Side-chain substitutions in a helical minibinder against FliT

The starting design is a 64-residue, three-helix minibinder that lays its second helix against the flagellar assembly protein FliT from Burkholderiaceae, with the other two helices flanking the contact. All structures and binding effects described here are inferred by computation, not observed in experiments.

Target sequence: MHGFDQLIEHYEEIARVTREMRDAASSENWDDLLTMQEEYSRLVDMLEANDAQAPLDPQQRARKFDLIRRILDDDARIRDRLEPRLARLSALLASGRQARALQGAYGRVAE

Starting binder sequence: METRRERIRREGRELRAKVREAARRSGDTEPAATALRALERASEYGEGFEEVAELARRLIEALR

This is the structural model for those sequences.
């Protein structure tokens, strides 16, 4: 009832949300990305809470790994989009006075 | 007893919630999305968590 099928449904949901996050990042839809990241976090927390599992047969392992591979590939594309932005954010926040300018500059430019 | 990995995951969840709340109030969604993604990855891997957590705290303060 809650075995492998439930696990796969959980991974499929994470894969779907991760793909949507990839598309949002590519389109620079930051509001959408924020919403989807909240759902992603919730799903990952649920998966970790139910991490005790019976051994999987080869077919089950292959299905699980295929879903994980899809998630990791999409996650890498999201990271590639955000790494330069993270670097800029980190540099700007290194100065306390620049933090207030960040709030205005990012908002004005992105608007 | 909480392991290091469990602590990082718990602290990461707390910081992500605070960044989300700060972004909701300020409307600064790009820096928030950027920080949230970095926190999520650092929490999952445990690597570089302290640096990303400090970045997140500074962002939360900046958006106050």
């Amino acid at each position: 009832m809650h075995g492998f099928d439930q696990l796969i449904e959980h991974y499929e949901e994470i894969a779907r949300v991760t793909r949507e996050m990839r598309d949002a990042a590519s389109s620079e839809n930051w509001d959408d990305l924020l919403t989807m990241q909240e759902e992603y976090s919730r799903l990952v927390d649920m998966l970790e809470a139910n991490d005790a599992q019976a051994p999987l047969d080869p077919q089950q392992r292959a299905r699980k790994f295929d879903l994980i591979r899809r998630i990791l590939d999409d996650d890498a594309r999201i990271r590639d989009r955000l790494e330069p932005r993270l670097a800029r954010l980190s540099a700007l926040l290194a100065s306390g006075r620049q933090a207030r300018a960040l709030q205005g500059a990012y908002g004005r430019v992105a608007e | 007893m909480e392991t290091r990995r469990e602590r990082i995951r718990r602290e990461g969840r707390e910081l992500r919630a605070k960044v989300r709340e700060a972004a909701r109030r300020s409307g600064d969604t790009e820096p928030a999305a950027t920080a949230l993604r970095a926190l999520e990855r650092a929490s999952e891997y445990g690597e570089g968590f302290e640096e990303v957590a400090e970045l997140a705290r500074r962002l939360i303060e900046a958006l106050r």

The binder's Ala33, Thr34 and Ala38 meet a largely nonpolar surface that includes the target's Leu33, Leu34 and Leu86. Binder Arg37 reaches along target Met21, Ile78 and Leu82 to pair with Asp75, and binder Glu30 pairs with target Arg85. From the third helix, Leu55 rests against the target's Leu86, Ser90 and Leu93. Each candidate alters the working design, the best so far, which is initially this one.

The first candidate combines R20K, A35F and E40S, for a large predicted loss. Phe35 adds contact with target Leu86 and Leu89, but Lys20 lacks the arginine's hydrogen bond to the target's Leu34 backbone. The short Ser40 bonds to target Gln37 instead of Ser41 and leaves Tyr40. The added nonpolar contact apparently cannot offset these changes.

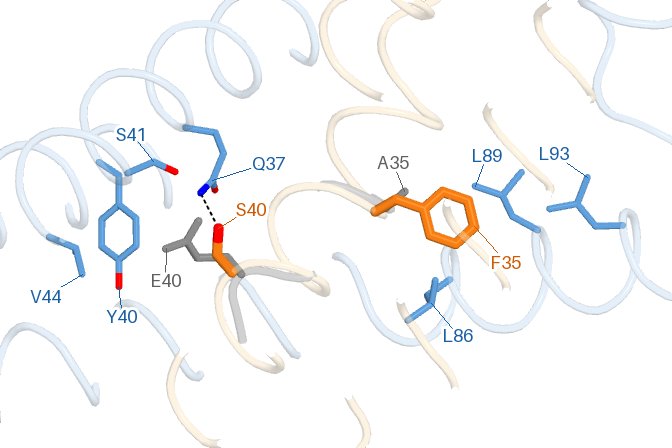
E40S and A35F near target Gln37, Tyr40, Ser41, Leu86 and Leu89, with old side chains gray, new ones orange and target residues blue. Here and below, any dashes link polar atoms that lie close in one sampled model; some don't hold up in repeat predictions, and the text doesn't count them.

With E30N and L36I, the candidate ranks far worse in the prediction. Asn30 still hydrogen-bonds to target Arg85, but a neutral amide cannot preserve the salt bridge, and contact with target Tyr106 disappears. Ile36 adds contact with target Gln37 as the binder shifts. The missing charge is a plausible cause.

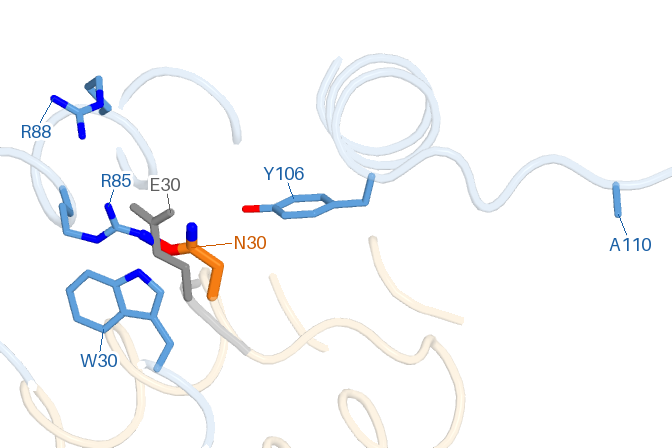
E30N beside target Trp30, Arg85 and Tyr106.

R16W, A33G and L55F together come out far behind in the prediction. No reliable placement emerges, so the new contacts are unknown. Glycine removes the methyl group that met target Leu33 and Leu34 and tends to destabilize helices, while the other substitutions add bulky rings.

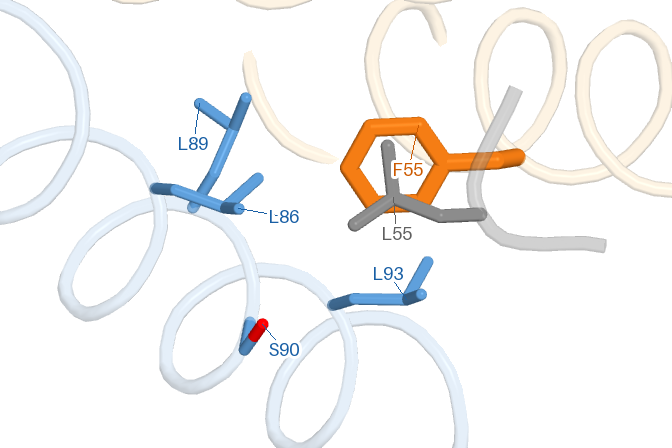
L55F among target Leu86, Leu89, Ser90 and Leu93.

For A32Y with T34F, the predicted effect is strongly negative. The original small residues sat against target Leu34 and against Arg85 and Leu86, respectively. The binder now has no dependable pose, perhaps because aromatic rings do not fit where the helices approach closely.

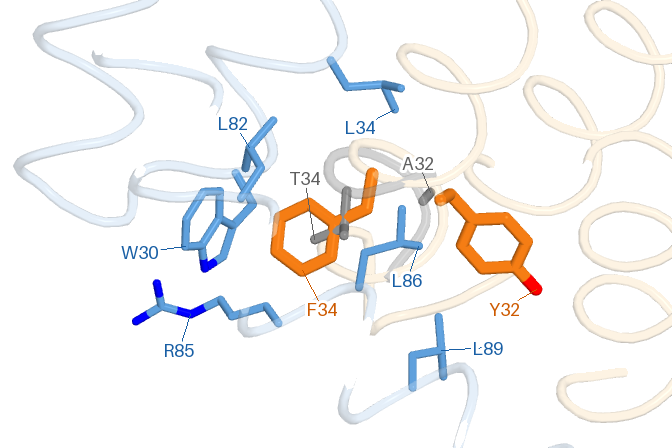
T34F and A32Y near target Leu34, Arg85 and Leu86.

Pairing R41A with L55R also gives a large predicted loss. Alanine cannot keep the salt bridge to target Asp75, and Arg55 brings charge to a position that faced target Leu86 and Leu93. Either could explain why the model cannot place this binder with confidence.

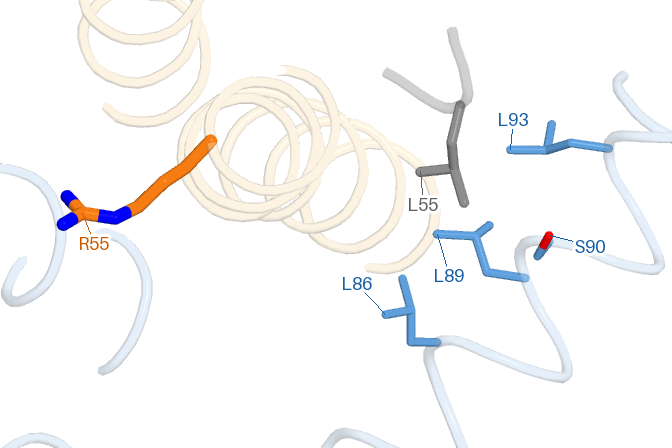
L55R, laid onto the earlier pose, near target Leu86, Ser90 and Leu93.

The candidate carrying R13Y, R20L and T29M ranks much worse in the prediction. It adopts a different pose, in which none of the new residues holds a consistent contact. Losing the hydrogen bonds from binder Arg20 to the target's Leu34 backbone and from binder Thr29 to target Asp31 may free the binder to move.

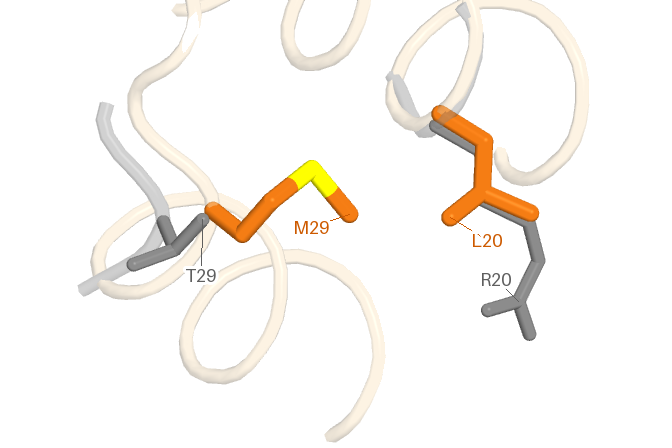
R20L and T29M, with the old binder laid onto the new pose and no target residue near enough to draw.

A35M, L36V and R37V produce a predicted gain. Val37 gives up the arginine's salt bridge to target Asp75 and settles against Leu33, Gln37 and Leu82. Val36 adds contact with target Gln37, while Met35, like the alanine before it, only grazes target Leu89. Binder Ala33 now reaches target Trp30, and binder Arg41 reaches Tyr40. A compact nonpolar residue at 37 may let the helix seat better, although its contribution is not isolated. All three substitutions enter the working design.

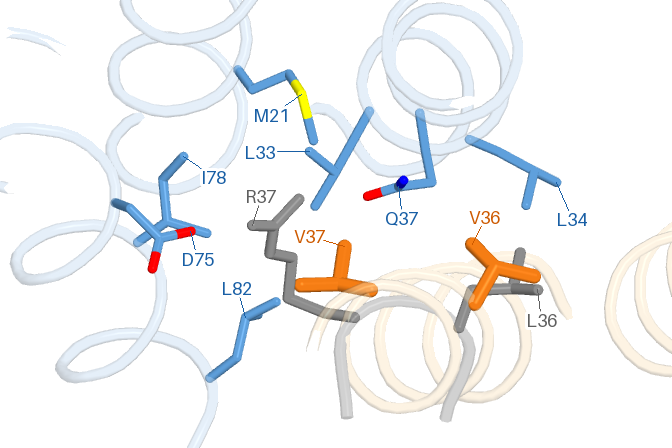
R37V and L36V near target Leu33, Leu34, Gln37, Asp75 and Leu82.

Against this new reference, R9Y, T29P and R58Y come out behind in the prediction. Tyr9 forfeits salt bridges to target Asp45 and Glu48. Tyr58 exchanges a hydrogen bond to the target's Leu93 backbone for contact with Arg97, whereas Pro29 stays against target Trp30 and Asp31. The lost polar interactions may account for the decline.

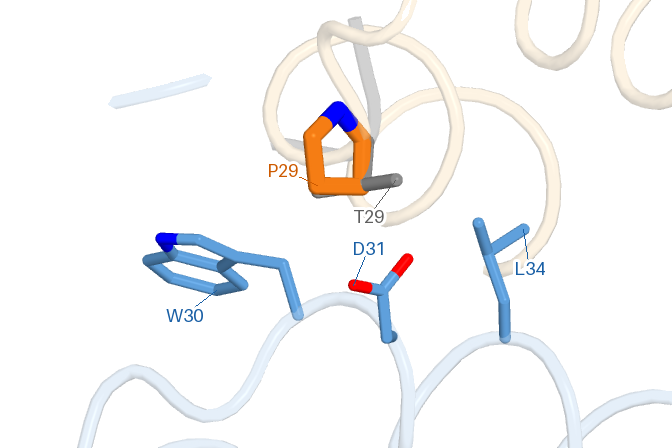
T29P beside target Trp30, Asp31 and Leu34.

The predicted effect of D28E, R58D and L59E is strongly negative, and the pose becomes uncertain. Asp28 had bonded to the backbone of target Gly107, while Arg58 and Leu59 lay against target Leu93 and Leu89. Carboxylates are probably poor partners for those leucines, since shielding a charge from water is costly.

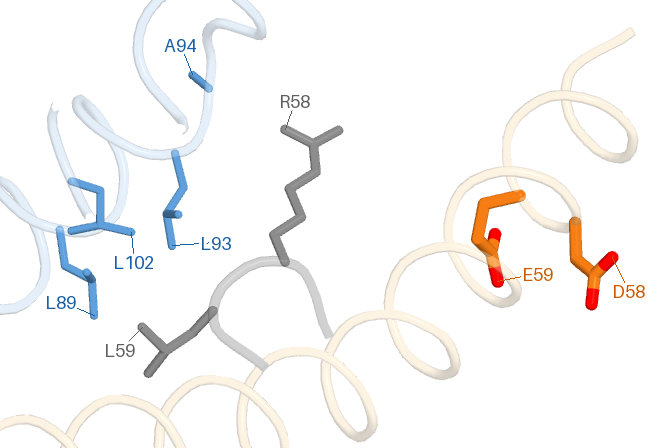
L59E and R58D, laid onto the earlier pose, near target Leu89 and Leu93.

P31D with E44L leaves the prediction essentially unchanged. Asp31 loses target Tyr106 but forms a salt bridge with Arg88. Leu44 keeps contact with target Val44 and drops the hydrogen bond to Tyr40. The exchanges may roughly cancel, and neither is kept.

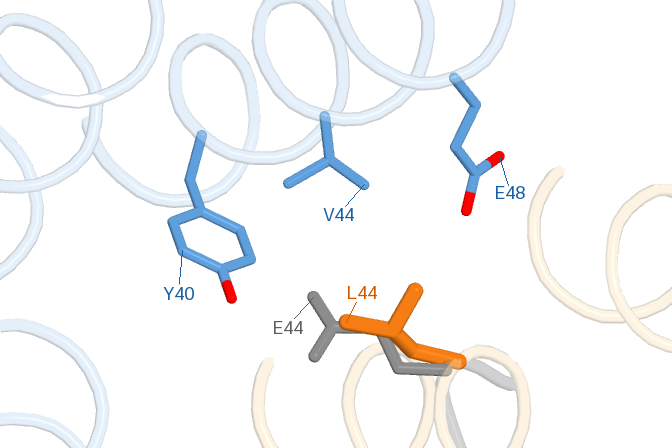
E44L near target Tyr40, Val44 and Glu48.

A large predicted loss follows R20Y, A32T and V37F. Tyr20 lacks the arginine's salt bridge to target Glu38 and its bond to the Leu34 backbone, while Thr32 still touches target Leu34. Phe37 reaches toward target Ile78 and Arg79 but leaves Leu33, suggesting that the ring cannot sit where valine does.

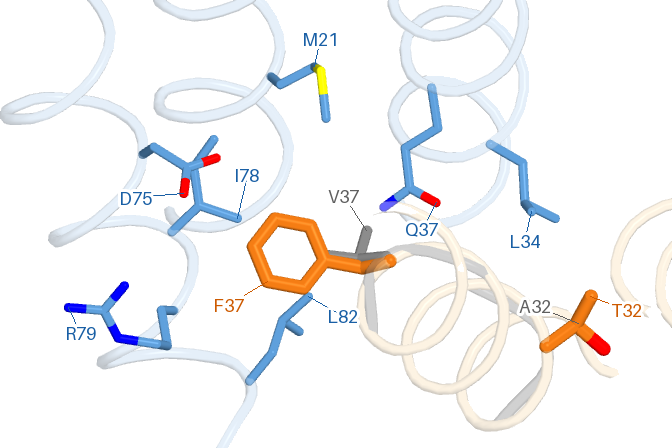
V37F and A32T near target Leu34, Gln37, Ile78, Arg79 and Leu82.

With R9Y, E44R and Y45F, the candidate ranks about level in the prediction. Tyr9 again loses the salt bridges to target Asp45 and Glu48, but Arg44 takes up both and also bonds to target Ser41. Phe45 replaces a marginal contact with no lasting one. This acidic patch seems able to accept a positive partner from either helix. The working design is unchanged.

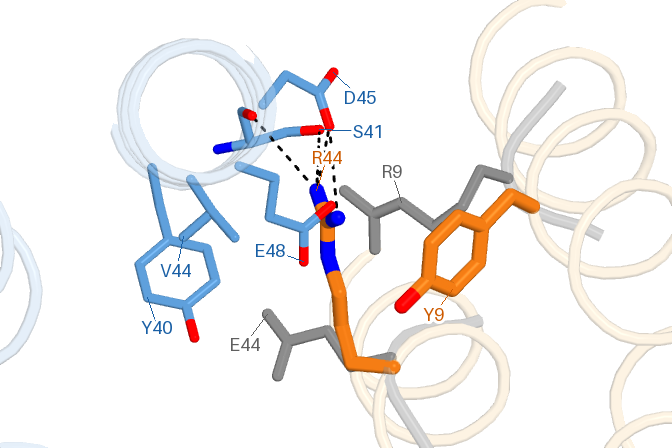
E44R and R9Y near target Ser41, Val44, Asp45 and Glu48.

E30L, P31D and V37L fall far behind in the prediction. Leu30 loses target Trp30 and the salt bridge to Arg85, Asp31 touches target Leu89 without pairing with Arg88, and Leu37 loses target Leu33. P31D appeared earlier in a neutral candidate, which makes the other substitutions likelier causes.

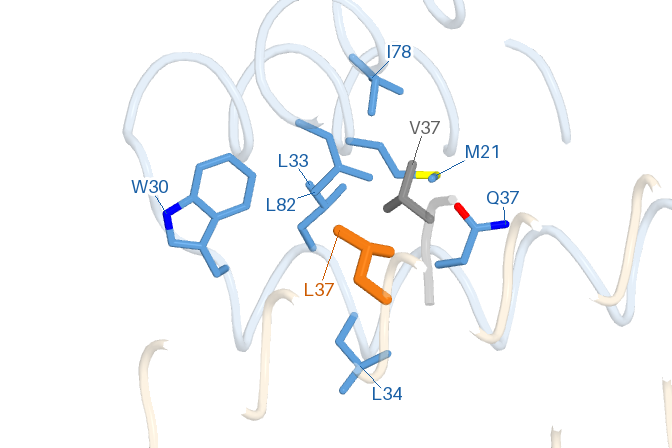
V37L among target Leu33, Gln37 and Leu82.

The combination of R13F, E30R and L55G brings a large predicted loss, with no trustworthy pose. Phenylalanine cannot maintain the salt bridge to target Asp45, Arg30 would face the like charge of target Arg85, and glycine removes the side chain that covered target Leu86 and Leu93.

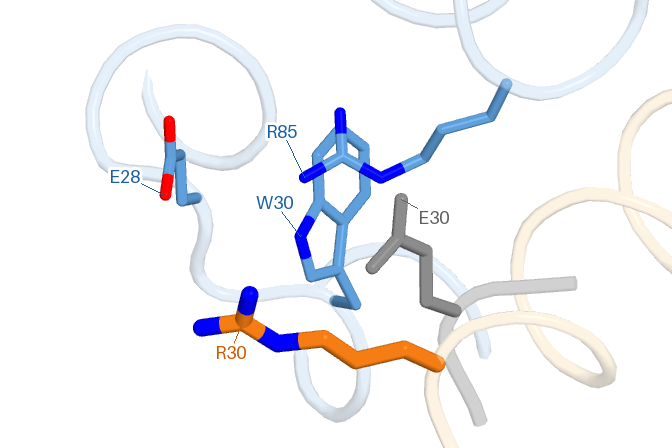
E30R near target Glu28, Trp30 and Arg85.

For A38G and L55E, the predicted effect is again strongly negative. Gly38 scarcely reaches target Leu86. Glu55 hydrogen-bonds to target Ser90 but abandons Leu86 and Leu93, and the binder shifts. The new polar bond appears a poor exchange for covering those leucines.

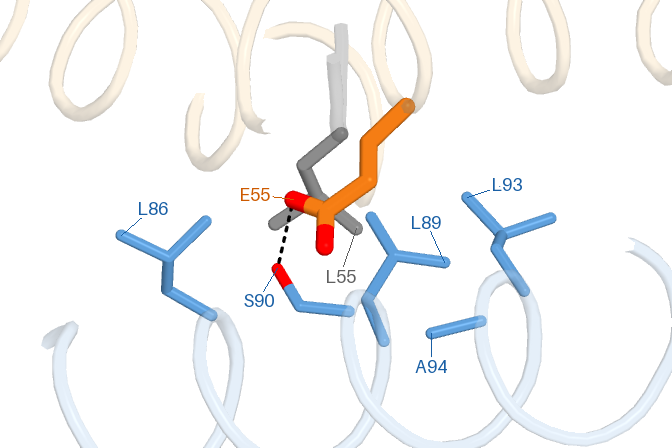
L55E beside target Leu86, Ser90 and Leu93.

D28E, E40M and E44N rank far worse in the prediction. Glu28 loses the aspartate's bond to the backbone of target Gly107. Met40 moves from target Tyr40 and Ser41 toward Glu38, and Asn44 bonds to target Ser41 instead of Tyr40. Since position 44 changed in neutral candidates, the other two are more suspect.

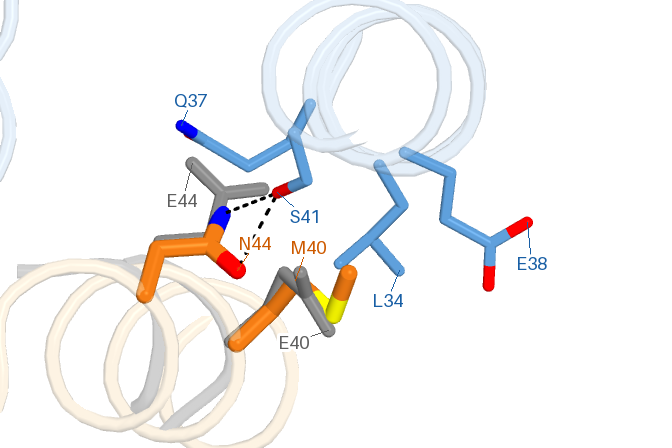
E40M and E44N near target Gln37, Glu38 and Ser41, with the old binder laid onto the new pose.

A62L and L63I make no appreciable predicted difference. Leu62 brushes target Leu93 and lacks the alanine's backbone hydrogen bond to target Gln103, while position 63 has no stable contact before or after. This end of the helix seems peripheral, and neither substitution is retained.

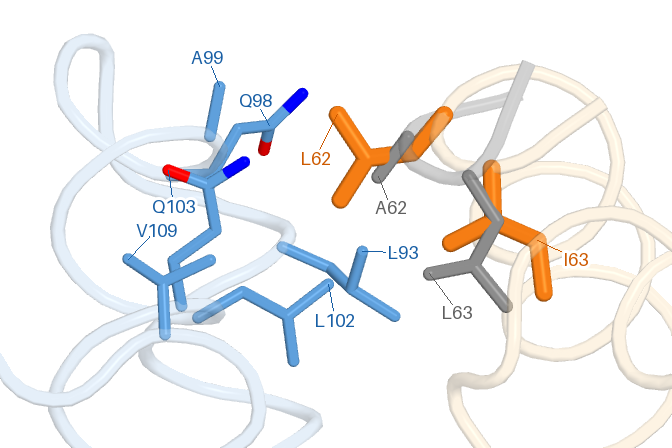
A62L and L63I near target Leu93, Leu102 and Gln103.

E30M, L55F and R58G come out far behind in the prediction. Met30 still touches target Trp30 and Arg85 but forms no salt bridge. Phe55 trades target Leu86 for Leu89, and Gly58 loses the bond to the target's Leu93 backbone. Preserving nonpolar contact appears insufficient here.

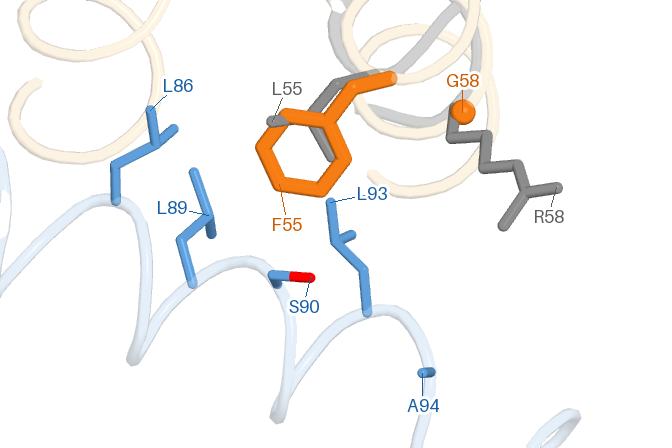
L55F and R58G near target Leu86, Leu89, Ser90 and Leu93.

T34I with V36A gives a predicted gain. Ile34 keeps the threonine's partners, target Arg85 and Leu86, and retains its branched shape while replacing the hydroxyl with hydrocarbon, which plausibly suits the leucine better. Ala36 keeps target Gln37, releases Leu34 and should favor a helix more than valine does. Binder Thr29 regains its hydrogen bond to target Asp31, although binder Arg20 loses target Leu34. Both substitutions are kept, and their contributions cannot be separated.

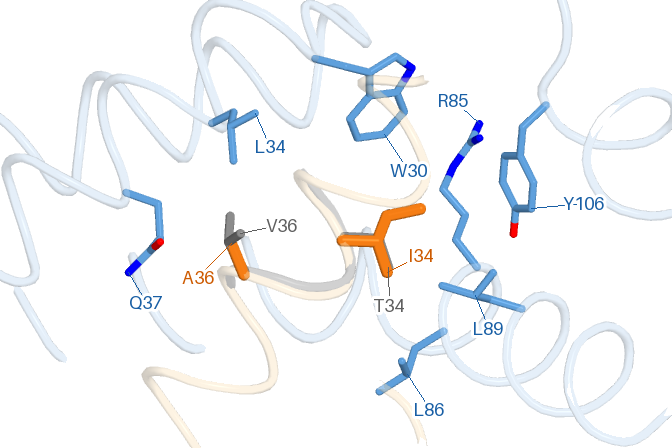
T34I and V36A near target Leu34, Gln37, Arg85 and Leu86.

This candidate is the best overall. It differs from the start by T34I, A35M, L36A and R37V, and ranks far better in the prediction, with a confidently modelled interface.

Final binder sequence: METRRERIRREGRELRAKVREAARRSGDTEPAAIMAVALERASEYGEGFEEVAELARRLIEALR

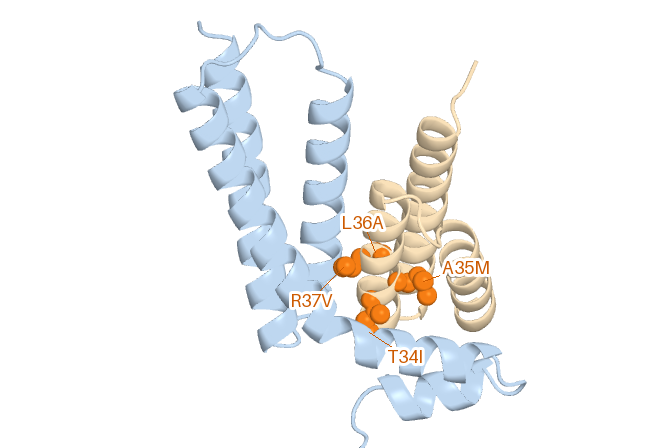
The final complex, with the target pale blue, the binder pale orange and side chains that differ from the start as orange spheres.

The predictions favor a compact, nonpolar face on the binder's second helix: Ala33 against target Trp30, Leu33 and Leu34, Ile34 and Ala38 against Leu86, and Val37 against Leu33 and Leu82, with a small residue at 36. They also favor keeping binder Leu55 near target Ser90, since every candidate replacing it fares much worse.

Around this core, the predictions favor matched polar partners. Binder Glu30 pairs with target Arg85, Arg41 with Asp75 and Arg20 with Glu38, while first-helix arginines meet target Asp45 and Glu48. Binder Thr29 and Glu40 hydrogen-bond to target Asp31 and Ser41, respectively. Binder positions 44, 62 and 63 appear more permissive.

Because the substitutions always come in groups, these preferences are inferences. With that limit, the predictions argue against aromatic bulk at binder positions 32, 34 and 37, glycine in the contacting helices, charge at 55 or 59 facing the target's leucines, and removal of the negative charge at 30.